Side-chain changes in a nanobody modelled against phosphoribosylglycinamide formyltransferase 1

The surface covered by the nanobody combined strands, helices and connecting loops of phosphoribosylglycinamide formyltransferase 1 from Chloroflexota. It presented exposed backbone and hydrophobic side chains among charged residues. All structures and binding outcomes here came from computation, and none was measured.

Target sequence: MTLELGWLTAGRGPGSRGMFEGVLAAIDDGSLDARISFVFMHRERGEGEASDAFMDLASSRGIPVESLSSSRFREEHGGDFATHRAEYDARVLERLRPHAADLCVLAGYLLIMSPALTHAYRFVNLHPALPDGPVGLWQEVIWELIEAGARESGATVLLVTDELDKGPRIAYARFPIVGPPFDALRARGDALRAQGEAQPLFAAVREAGLRREPLLLTETLKALARGGVAVRDERVVDASGAPIEPRDLTAAVEAALG

Starting nanobody: QVQLQESGGGLVQPGSSLRLSCAASGFTFSDYNMAWVRQAPGKGPEWVSSILRNGIFIMYATSVKGRFSISRDNPSKTLYLQMNSLRPEDSAVYYCARYPLNPVLTEFDYRGQGTQVTVSS

Residues are numbered sequentially along each chain, without an antibody scheme. In the starting model, the binder's CDR2 paired with the target backbone at V231 and D233, while CDR3 lay against target R97, P98, A100 and H119 to Y121. Each candidate was made from, and compared with, the best design up to that point, called the parent sequence.

1. The CDR3 change L105G was predicted to be strongly deleterious. The leucine had rested against target A120 and shared a backbone hydrogen bond with it, whereas the glycine candidate could not be placed reliably. Removing the side chain probably sacrificed packing and loosened the backbone that made this bond.

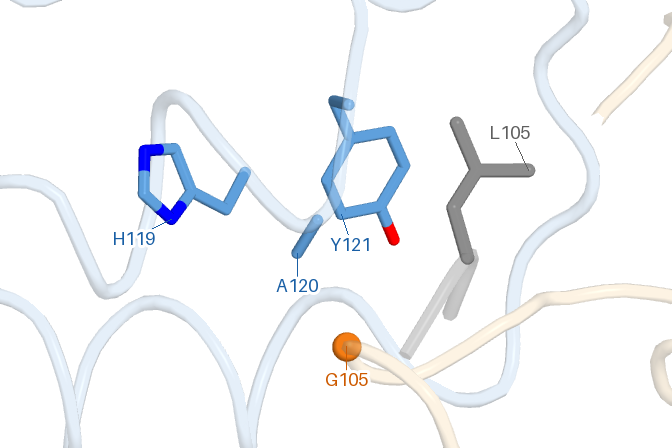
L105G is overlaid on the parent pose near target H119, A120 and Y121, with the old side chain in gray, the new residue in orange and the target residues in blue. In every panel, a dashed line is a polar contact in that particular model; the description keeps to bonds found in a majority of the models.

2. N102Y, also in CDR3, was predicted to destabilize the complex. The asparagine had touched target R97 and P98 and hydrogen-bonded to the P98 backbone. No dependable pose emerged with tyrosine, whose long aromatic side chain may have been unable to reproduce that close polar contact.

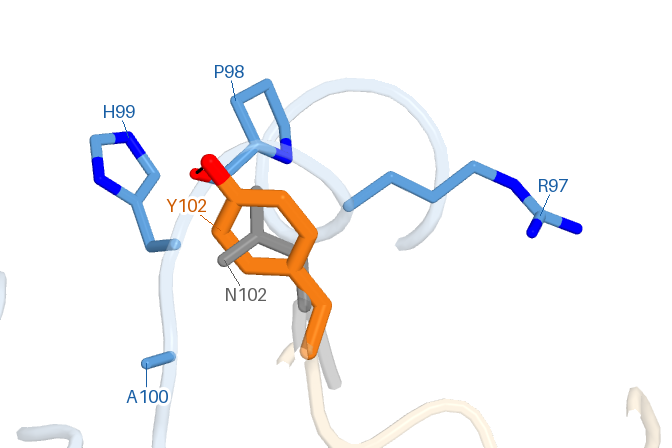
N102Y is shown beside target R97, P98, H99 and A100.

3. With T106R, the predicted effect was severely damaging. This CDR3 threonine had lain against target H119, and the position of the arginine candidate was uncertain. A long, charged side chain may have fitted poorly where a compact one had met the helix.

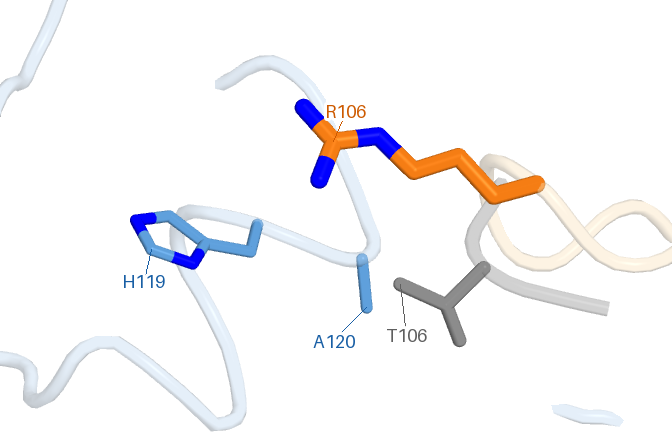
T106R appears with target H119 and A120.

4. The change N102V was predicted to be deleterious. Valine is close to asparagine in size, but its side chain cannot hydrogen-bond to the backbone of target P98, and the candidate gave no trustworthy pose. Together with the tyrosine result, this suggested that the amide mattered more than size alone.

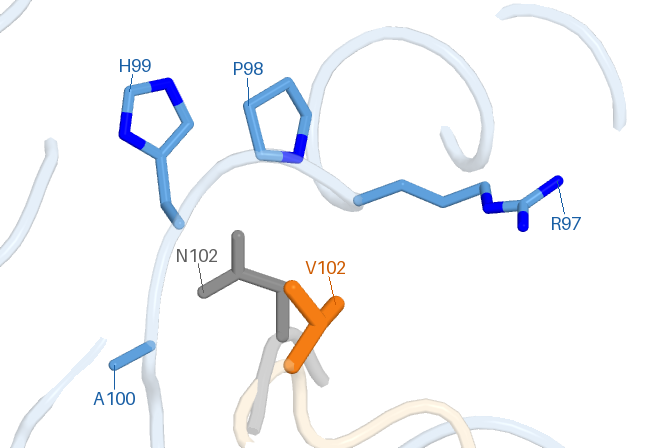
N102V is drawn next to target R97 through A100.

5. L105A was predicted to destabilize the complex greatly. The model no longer settled on an arrangement, leaving the former contacts with target A120 in doubt. Because alanine is less flexible than glycine and still fared badly, lost hydrophobic bulk was the likelier explanation for both.

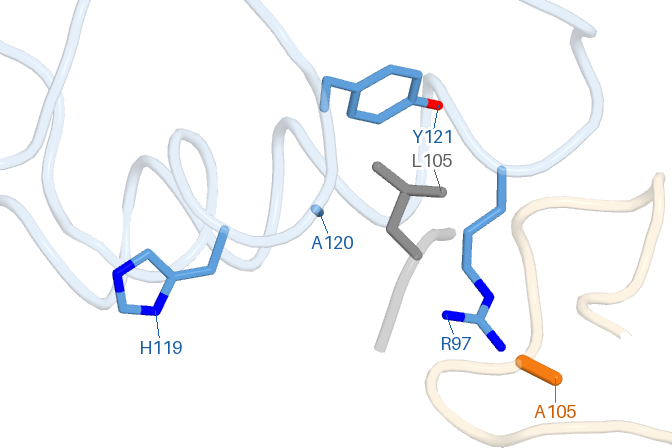
L105A is superimposed on the parent pose, with target R97, H119, A120 and Y121.

6. In CDR2, I56F was predicted to be highly damaging. The isoleucine had contacted target L224 while its backbone bonded to target V231, and phenylalanine yielded no reliable placement. A beta-branched residue suits strand pairing, and the larger ring may have crowded this junction of helix and strand.

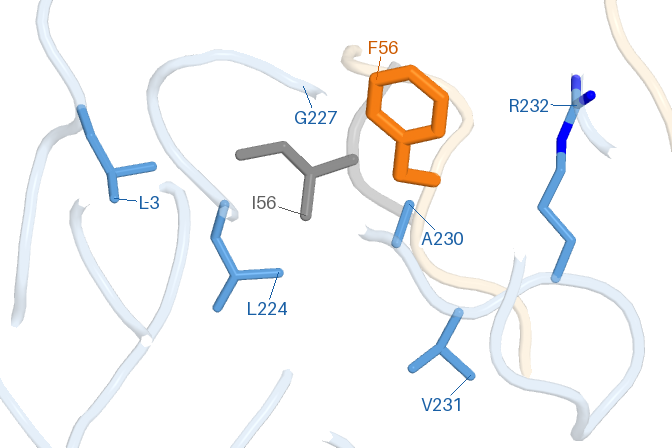
I56F is shown among target L3, L224, A230, V231 and R232.

7. The CDR3 change V104P was predicted to be beneficial. Valine had reached only target R97, whereas proline also met L93, A120 and Y121. Its ring probably filled this largely hydrophobic patch while restraining the loop. Neighbouring binder residues adjusted: N102 traded target R97 for A100, P103 lost A100, and T106 moved from H119 to A120. This candidate became the parent sequence.

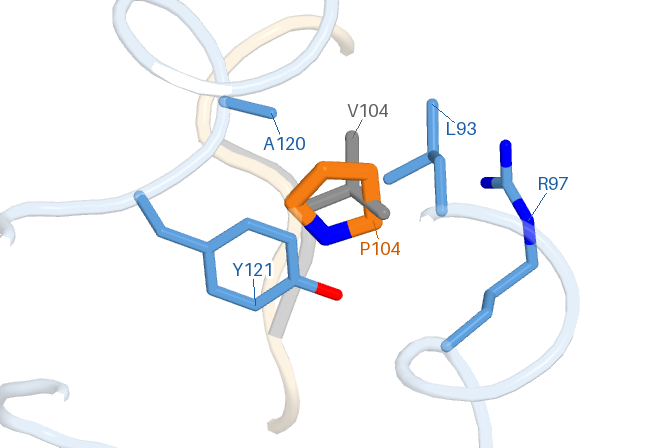
V104P appears with target L93, R97, A120 and Y121.

8. For P104R, the prediction was a large destabilization of the complex. The proline's fit against target L93, R97, A120 and Y121 gave way to an uncertain pose. Arginine removed the ring constraint and may also have been repelled by target R97.

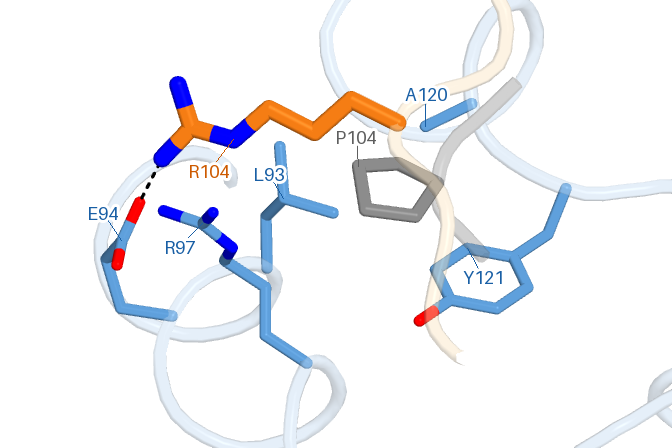
P104R is drawn with target L93, E94, R97, A120 and Y121.

9. T106E was predicted to be strongly deleterious. The threonine had lain against target A120 in the parent sequence, but contacts for glutamate could not be assigned with confidence. Since both charges had now fared badly here, the position seemed to prefer a short, uncharged side chain.

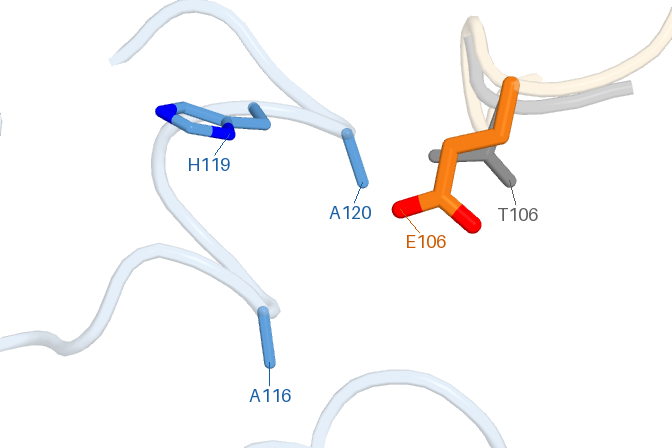
T106E is shown near target A116, H119 and A120.

10. The change P104D was predicted to be severely damaging. Aspartate might in principle have paired with target R97, yet no credible pose replaced the one made with proline. Charge repulsion could therefore not be the whole story at this position, and loss of the ring's shape and nonpolar surface better fitted both charged replacements.

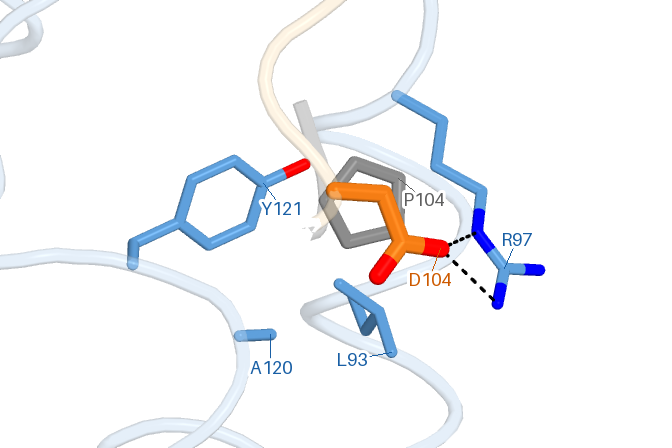
P104D appears beside target L93, R97, A120 and Y121.

11. L105F was predicted to destabilize the complex substantially. Phenylalanine kept the hydrophobic character of the leucine that had met target A120, but its placement was unresolved. With smaller residues also disfavored, the site appeared to select for leucine's size and shape.

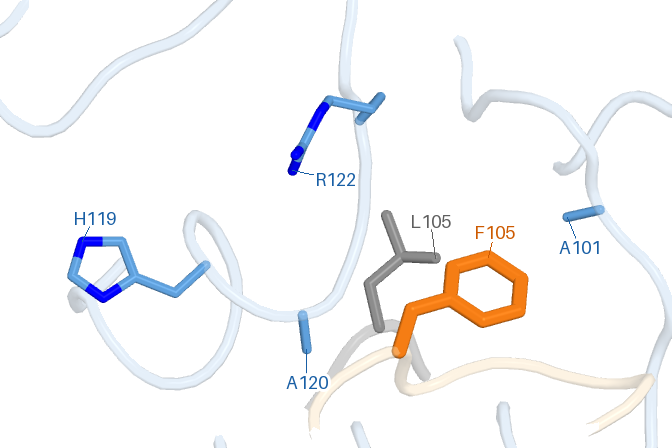
L105F is shown with target A101, H119, A120 and R122.

12. In CDR2, G55E was predicted to be advantageous. Glycine and glutamate both used their backbone to hydrogen-bond to target R232, so the contacts did not explain the gain. A negative charge near that arginine may have helped, although no salt bridge was modelled. The change joined V104P in the parent sequence.

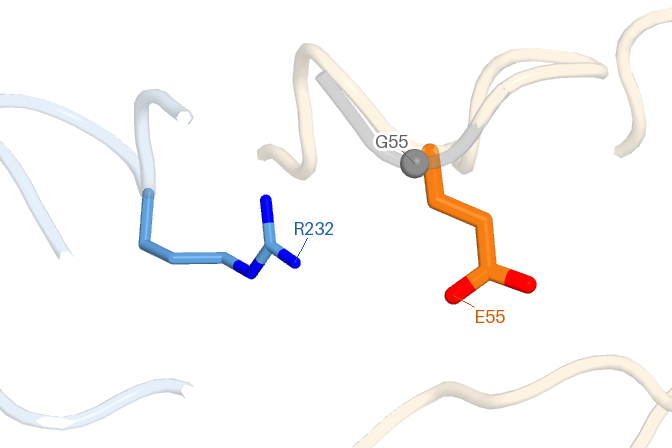
G55E is drawn beside target R232.

13. The nearby change F57K was predicted to be highly deleterious. The phenylalanine had nestled among target L103, R122, L159 and V231, and the lysine candidate lacked a dependable pose. Lysine presumably brought a charge into a mostly hydrophobic site, next to an arginine of the same sign.

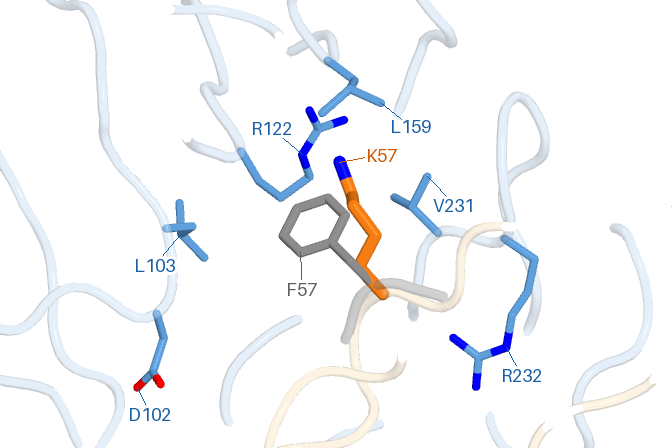
F57K is overlaid on the parent pose among target D102, L103, R122, L159, V231 and R232.

14. P103R, in CDR3, was predicted to stabilize the complex greatly. Arginine, like the proline before it, only grazed target R97 and Y121. The new contacts arose at binder L101, which now lay against target E4 and A100 and formed a backbone hydrogen bond with A101, while binder T106 lost its contact with target A120. Replacing the proline may have freed the loop to seat L101 more closely. The change was carried into the parent sequence.

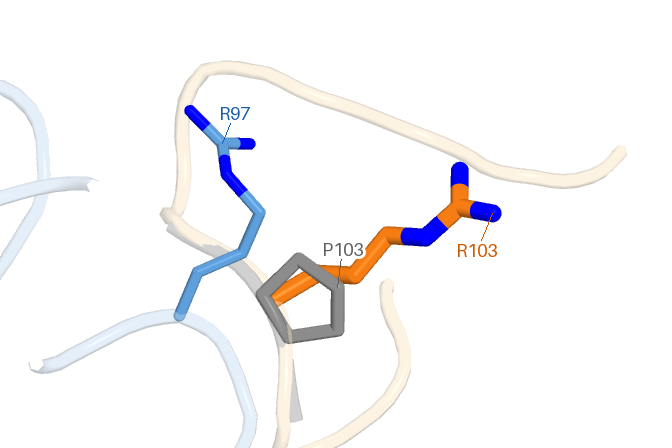
P103R is shown with target R97.

15. The predicted effect of L101I was neutral. Isoleucine kept the packing against target E4 and A100 and the backbone bond to A101. It lost leucine's packing against A101 and D102, while binder N102 gained a contact with target A100. Either aliphatic side chain apparently served, and the parent sequence retained leucine.

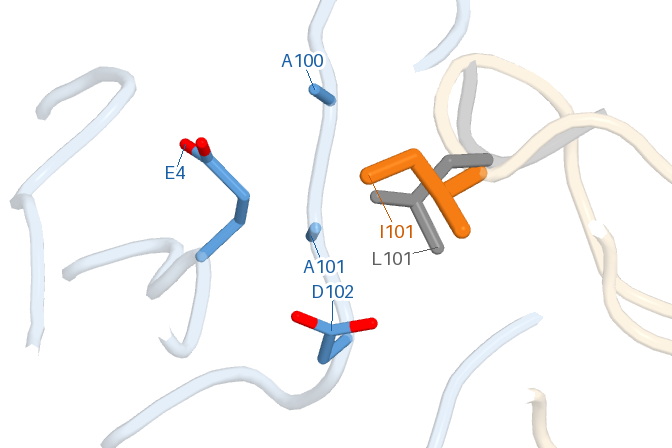
L101I appears with target E4, A100, A101 and D102.

The best design overall was candidate 14, which combined G55E, P103R and V104P and was predicted to form a far more favorable complex than the starting nanobody.

Final sequence: QVQLQESGGGLVQPGSSLRLSCAASGFTFSDYNMAWVRQAPGKGPEWVSSILRNEIFIMYATSVKGRFSISRDNPSKTLYLQMNSLRPEDSAVYYCARYPLNRPLTEFDYRGQGTQVTVSS

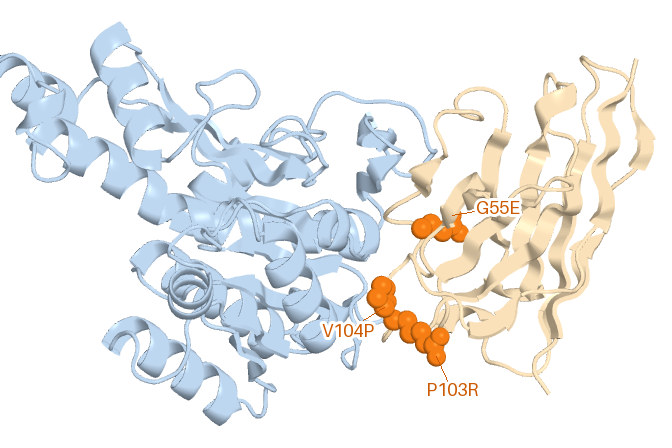
The whole final complex is shown with the target in pale blue, the binder in pale orange and the side chains changed by G55E, P103R and V104P as orange spheres.

Against this target, the predictions favored backbone pairing supported by closely fitted hydrophobic side chains. In CDR2, binder I56 and I58 paired with the backbone at target V231 and D233, and the aromatic F57 occupied the patch around target L103 and L159. Isoleucine was preferred to phenylalanine at position 56, and glutamate to glycine at 55. Salt bridges from binder R53 to target D102 and from binder E107 to target R97 appeared in both the starting and final models, but their contributions were not tested.

In CDR3, the predictions favored leucine or isoleucine at 101, arginine over proline at 103, proline at 104, leucine at 105 and threonine at 106, with backbone bonds to target A101 and A120 anchoring the loop. Asparagine was preferred at 102, although it was varied only in the starting loop. The changes to avoid, by these predictions, were charged replacements at binder positions 57, 104 and 106, aromatic rings at 56, 102 and 105, and shortening of the side chain at 105.